Designing a minibinder for an orphan protein from Gammaproteobacteria

The target is an orphan protein from Gammaproteobacteria: MNSQQKSECPSFPAFPQSLNPIKKLKQRFKELWAQLDTLESTKKIVTGSLGQREVIDTGMFTSWKVKVKNLLVIACGENSQHFKAFIEGEKPSSMESEYSIKKRLGAIFEAAKEDFEGGYLVSLKQLVQAEFFESELEQAEELLNNKRWDIQIFFN

The starting minibinder is: MIMKLKRIGQLLLKILRGEPFSSEDMQEFMSLIRQVRNSKEGRRITMDMLDAVVAQDISELERITNGL

Folding the sequences together gives this model.
């Protein structure tokens, strides 16, 4: 049983330095979350013959939606519940304003961001659980090393 | 044992507070985990701390850590 440690690192999962996709995704979630606040700041009340309604910058909203969809595909997958909910949620119901749609999409994006960030905390818990319970050494050691590397990248 | 558990909690607080977490911090964390893994009470307290981490509950993690 040699778990002589050392360099199991080479399994080419990814290049741990200049291609830190985990850090890029983390930064992108942060950027798009901040852009949602900027979009909120464009809200105006417009009064018409049917009463007041809330409007936001349409170009900025469209840009934000496209960027978020791309991020959700990369981070969560095309088949993820977050991406599917976002695609469905951008469809207006009858007479729905863009501001109403933005609120719904903002909530979906927030859930995805929270799940993305929390997934690495859950992975940290799982890594410790695996250390506390014995398992088949070859596969468990390889899995633990991969999780440790991903967690280190996310929090560094 | 208590000193090791307190250090585990401090390292986890570093994570929740967004402070930089180096590869040396990770190595220390895993070493401490291996040092407490054979104690039933050590495992229980560590898992309570990790439950607080998953919940992102800094106050609960502080409570557990400072109560050691």
């Amino acid at each position: 049983m040699n778990s002589q440690q050392k360099s199991e690192c080479p399994s080419f999962p990814a290049f741990p330095q200049s291609l830190n996709p985990i850090k890029k995704l983390k930064q992108r979630f942060k950027e798009l979350w901040a852009q949602l606040d900027t979009l909120e700041s464009t809200k105006k009340i417009v009064t018409g013959s049917l009463g007041q309604r809330e409007v936001i910058d349409t170009g900025m909203f469209t840009s934000w939606k496209v960027k978020v969809k791309n991020l959700l595909v990369i981070a969560c997958g095309e088949n993820s519940q977050h991406f599917k909910a976002f695609i469905e949620g951008e469809k207006p119901s009858s007479m729905e304003s863009e501001y109403s749609i933005k609120k719904r999409l903002g909530a979906i994006f927030e859930a995805a961001k929270e799940d993305f960030e929390g997934g690495y905390l859950v992975s940290l818990k799982q890594l410790v659980q695996a250390e506390f319970f014995e398992s088949e050494l070859e596969q468990a050691e390889e899995l633990l090393n991969n999780k440790r590397w991903d967690i280190q990248i996310f929090f560094n | 044992m208590i000193m090791k558990l307190k250090r585990i909690g401090q390292l986890l607080l570093k994570i929740l507070r967004g402070e930089p977490f180096s590869s040396e911090d990770m190595q220390e964390f895993m070493s401490l985990i291996r040092q407490v893994r054979n104690s039933k009470e050590g495992r229980r307290i560590t898992m309570d701390m990790l439950d607080a981490v998953v919940a992102q509950d800094i106050s609960e993690l502080e409570r557990i850590t400072n109560g050691l």

Every structure and outcome here comes from prediction, and no affinity has been measured.

We begin with V54->E, which comes out far behind the starting design in the prediction. On the binder's third helix, V54 packs against the target's V122 and K125. With glutamate there, the binder has no reliable placement. A charge probably suits this greasy contact poorly, even with a lysine nearby.

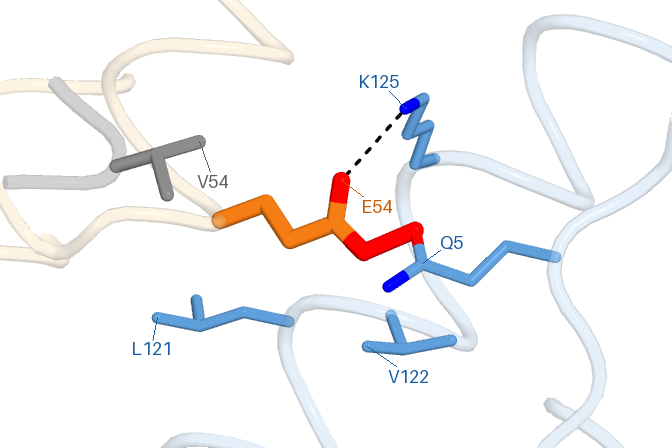
V54->E beside target L121, V122 and K125, with the old side chain gray, the new one orange and target residues blue. Only one of the repeated predictions is pictured each time, with dashes for its possible hydrogen bonds; the description keeps to bonds found in a majority of the models.

With F21->E, the modelled interaction gets stronger. The phenylalanine, in the loop between the first two helices, has no lasting contact with the target. Glutamate forms a salt bridge with target K26 and a hydrogen bond to Y120, which plausibly anchors the loop. This design becomes our reference.

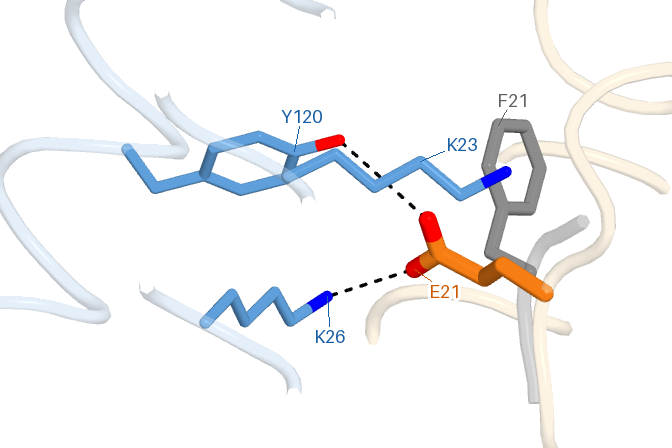
F21->E near target K23, K26 and Y120, with the old binder overlaid on the new pose.

Next comes S22->N + I33->K + V54->I, and it falls far behind in the prediction. In the reference, loop residue S22 makes a backbone hydrogen bond to target K23, while I33, on helix two, rests on target V128, E131 and F132. The variant has no dependable pose. Putting lysine into that packing may be costly, but we cannot separate the edits.

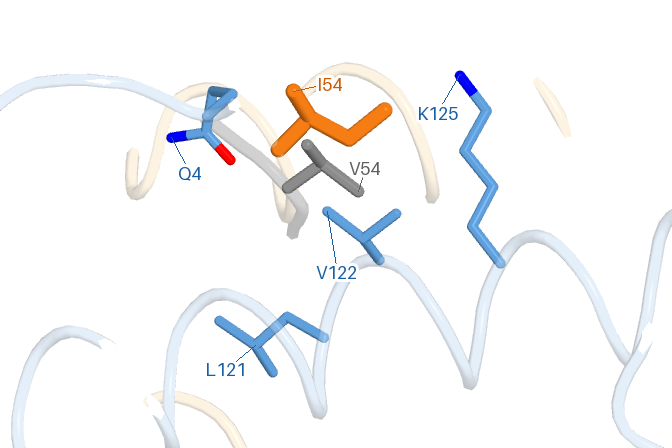
V54->I near target L121, V122 and K125, with the variant placed on the earlier pose.

R37->Y + N38->T + Q56->L makes the modelled interaction much weaker. In the loop after helix two, Y37 still packs on target F132 and S135 but lacks arginine's salt bridge to E131. T38 loses asparagine's hydrogen bonds to target S135 and Q139, and L56 only grazes L121, where glutamine packed. The lost polar contacts may share the cost.

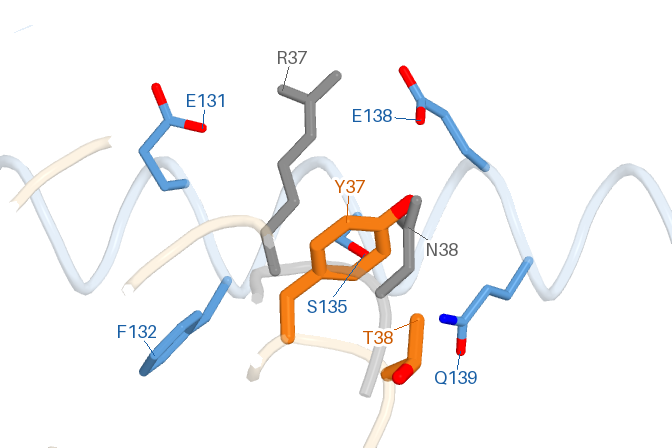
R37->Y and N38->T with target E131, F132, S135, E138 and Q139.

For E21->D + F29->T + V54->I, the prediction is also far behind the reference, with no reliable pose. Aspartate keeps the charge that pairs with target K26 but has less reach. On helix two, threonine removes the ring lying against target L124 and V128, and isoleucine adds bulk at 54. Any of these could contribute.

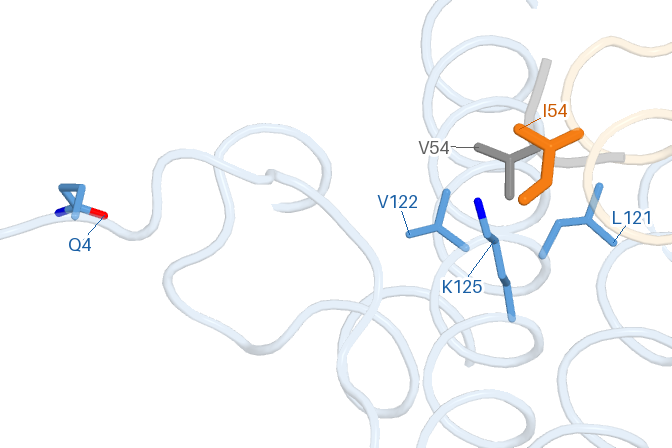
V54->I with target Q4, L121, V122 and K125.

R43->Q leaves the prediction about level. On helix three, arginine packs against target F132 and E136 and forms a salt bridge with the latter. Glutamine keeps only the F132 contact, so that bridge appears dispensable. We keep the reference.

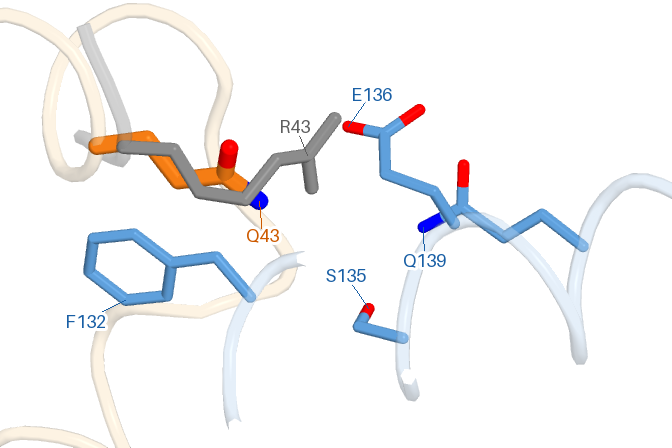
R43->Q with target F132, S135, E136 and Q139.

With S23->Q, the modelled interaction is essentially unchanged. At this position on helix two, serine and glutamine both just brush target K23, so the longer neutral side chain seems to add little. The edit is not kept.

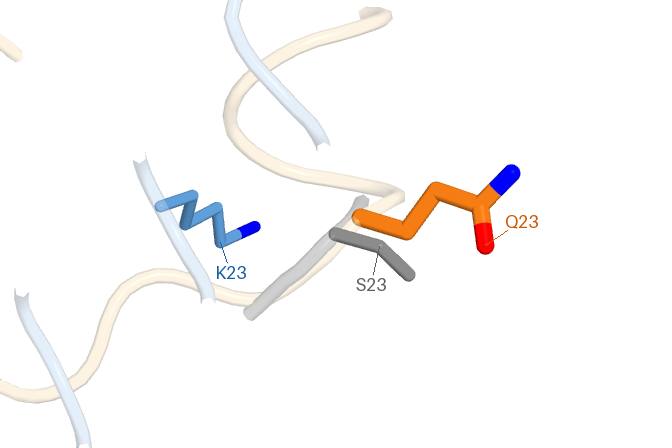
The binder's S23->Q beside target K23.

L12->I + F29->L + V36->P comes out far behind in the prediction. In the reference, L12 on helix one grazes target L124, F29 covers L124 and V128, and V36 meets F132. The variant cannot be placed with confidence. Proline may distort the end of helix two, and leucine offers less surface than phenylalanine, though neither is tested alone.

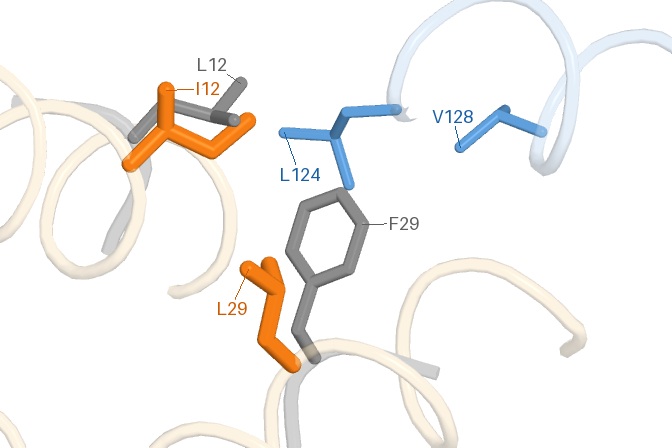
F29->L and L12->I near target L124 and V128, with the variant placed on the earlier pose.

Now P20->D, which comes out ahead in the prediction. This loop proline has no persistent target contact, whereas aspartate packs against target K30 and forms a salt bridge with it. The binder's L16 loses its packing on L121, but the new charge pair apparently outweighs that. This is the new reference, carrying D20 and E21.

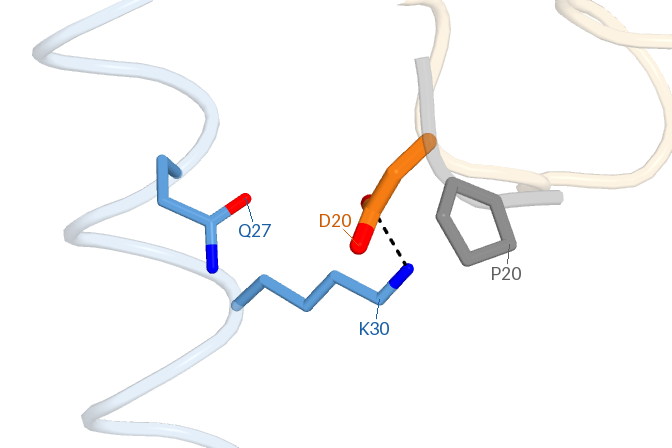
P20->D with target Q27 and K30.

Under I15->W + M26->Y + M47->Q, the modelled interaction weakens sharply. On helix one, W15 packs on target L124, which isoleucine only skimmed. On helix two, Y26 trades methionine's contact with target K23 for L19 and L127. On helix three, Q47 keeps target F132 but loses K125 and Q129. The larger rings may disturb the fit, but the contacts do not single out a cause.

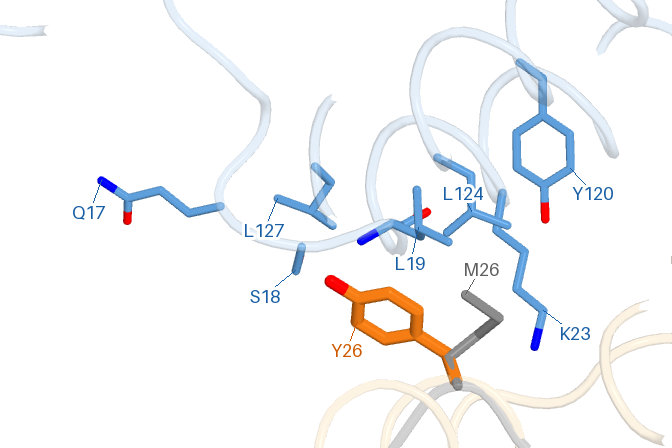
The binder's M26->Y among target residues including L19, K23, Y120, L124 and L127.

L50->W lands far behind in the prediction. Leucine, on helix three, packs against target K125 and V128, and tryptophan adds L124. Yet the binder's M30 loses target L127, V54 loses K125, and Q56 loses L121. The large ring probably pushes neighboring side chains away from the target.

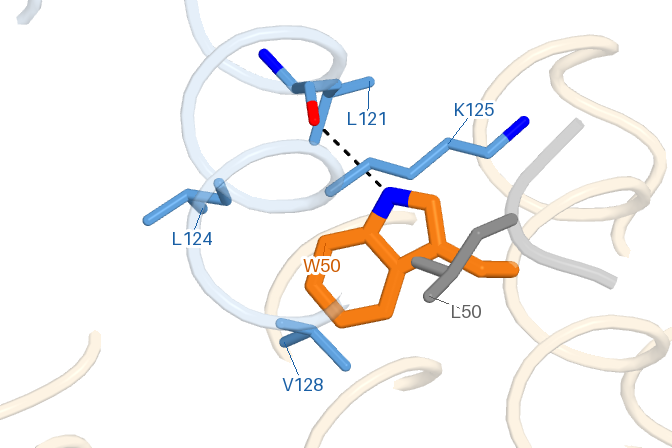
L50->W with target L121, L124, K125 and V128.

E21->R gives a much weaker modelled interaction. Glutamate's salt bridge to target K26 and its hydrogen bonds to K23 and Y120 disappear, and arginine puts a positive charge close to K26. The binder's G18 also loses its backbone hydrogen bond to target K30. Repulsion likely unsettles the loop.

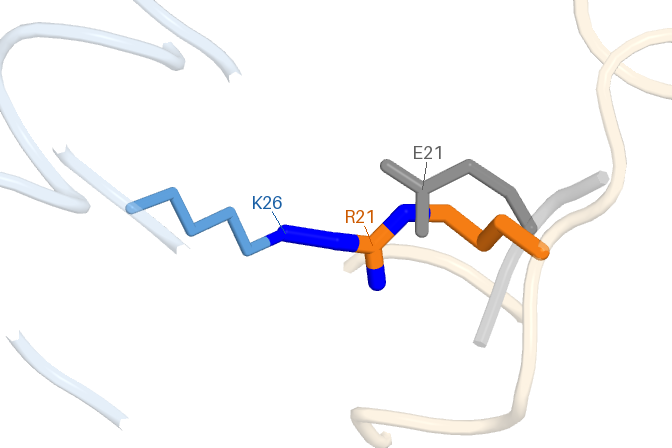
E21->R beside target K26, with the old binder overlaid on the new pose.

R37->K makes little difference to the prediction. Lysine preserves the salt bridge to target E131 and the packing on F132 and S135, though not the backbone hydrogen bond to S135. Either long, positive side chain seems to serve, and the reference keeps arginine.

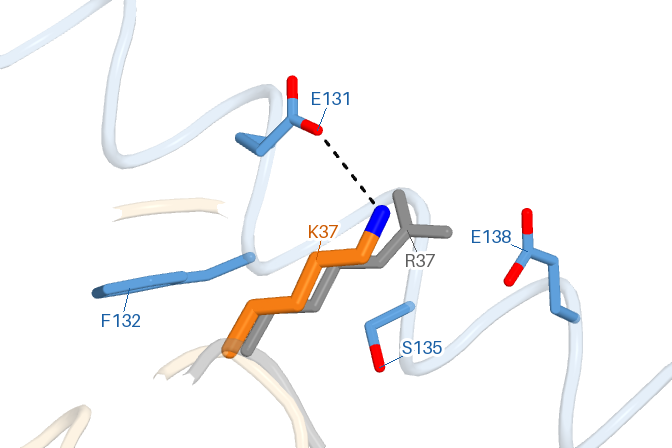
R37->K with target E131, F132, S135 and E138.

The design E21->F + R37->K + R43->Q trails by a wide margin in the prediction. K37 still pairs with target E131 and Q43 still meets F132, but F21 merely brushes K23, with no bonds to K26 or Y120. The edits at 37 and 43 were each neutral alone, so losing the glutamate is the likeliest cause.

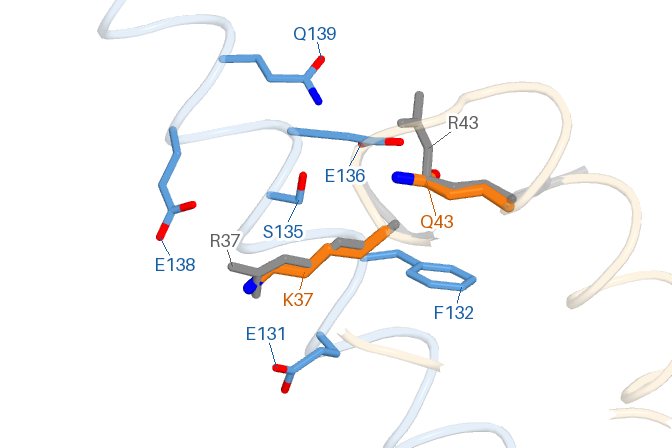
R37->K and R43->Q with target residues including E131, F132, S135 and E136.

With E21->Y, the modelled interaction gets far weaker. Tyrosine packs on target L19 and gives up glutamate's contacts with K23, K26 and Y120. The binder's G18 and D20 also lose their bonds to target K30. This suggests that the acid at 21 positions the whole loop in a way that a ring cannot.

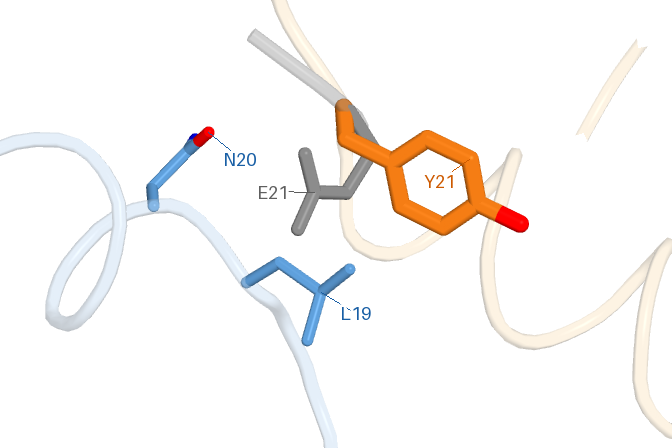
E21->Y near target L19 and N20, with the old binder overlaid on the new pose.

S23->D + R43->Q + T46->I moves ahead in the prediction. D23 forms a salt bridge with target K23, which serine hardly reached. On helix three, I46 packs on target F132 as threonine did, but with a more hydrophobic side chain. Q43 loses the bridge to target E136, and the binder's K40 gains one. R43->Q alone was neutral earlier, so the other edits are plausible sources of the gain, though neither is isolated. All three enter the reference.

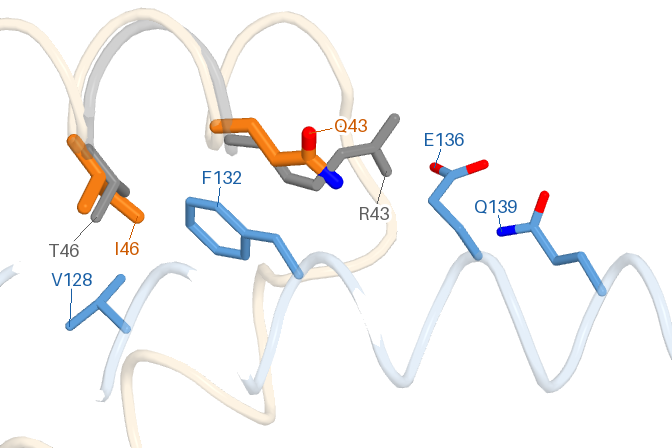
R43->Q and T46->I with target V128, F132, E136 and Q139.

For M26->L, the modelled interaction stays about the same. Leucine packs against target K23 just as methionine does, so either moderately sized nonpolar side chain seems adequate. The reference stands.

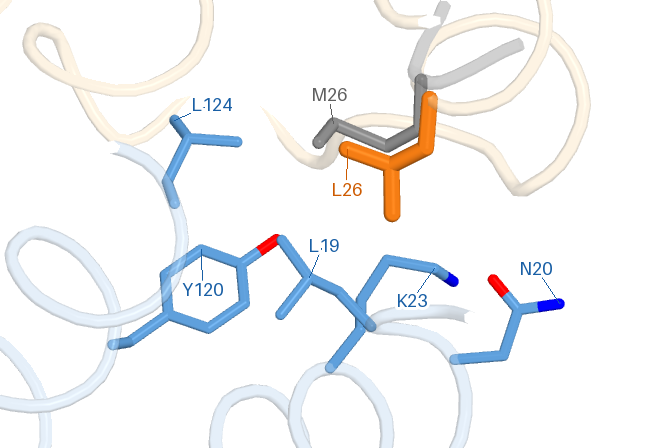
The binder's M26->L with target L19, N20, K23, Y120 and L124.

M47->H comes out roughly even in the prediction. Methionine packs on target K125, Q129 and F132, while histidine holds no consistent contact. The contacts do not explain why this loss costs so little. We retain methionine.

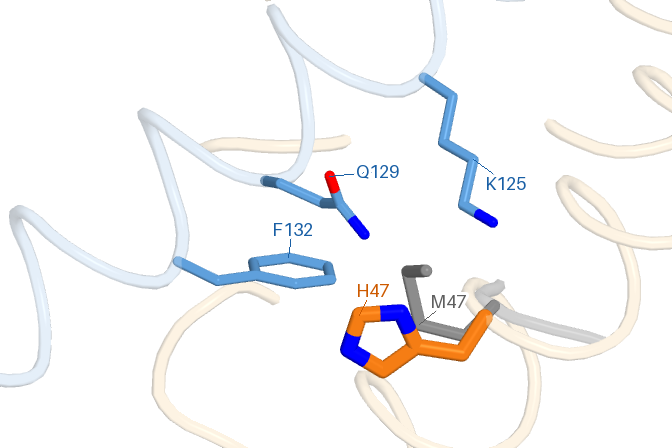
M47->H with target K125, Q129 and F132.

The best design overall carries P20->D + F21->E + S23->D + R43->Q + T46->I. It is far ahead of the start in the prediction, with a confidently modelled interface.

Its sequence is: MIMKLKRIGQLLLKILRGEDESDEDMQEFMSLIRQVRNSKEGQRIIMDMLDAVVAQDISELERITNGL

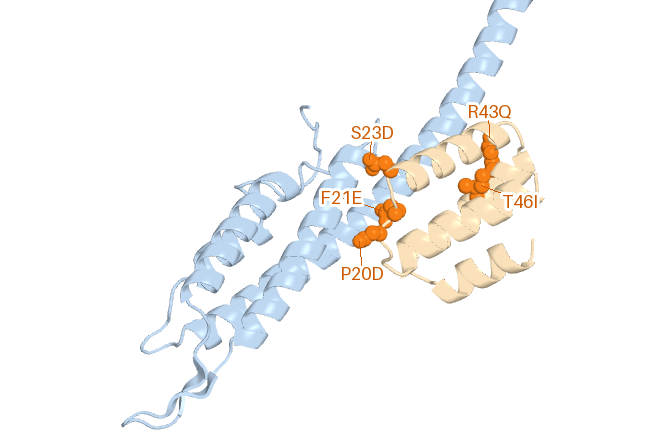
The final complex, with the target pale blue, the binder pale orange and side chains that differ from the start as orange spheres.

So what does this target want? The predictions favor acidic binder residues facing its lysines: D20 at K30, E21 at K26 and Y120, and D23 at K23. The evidence is strongest for E21, where arginine and aromatic rings fare much worse, and least direct for D23.

They also favor nonpolar packing along the target surface from L121 to F132, supplied by the binder's F29, M30, I33, I46, L50, V53 and V54. Avoid tryptophan at 50 and glutamate at 54. Smaller residues at 29, lysine at 33 and proline at 36 warrant caution, although they appear only alongside other edits.

Finally, the predictions favor keeping a long positive side chain at binder position 37, arginine or lysine, against target E131. The binder's R34, K40 and D51 make further salt bridges, to target E131, E136 and K125, but their value is untested. Binder positions 26, 43 and 47 have some latitude, accepting leucine, glutamine and histidine respectively with little predicted change.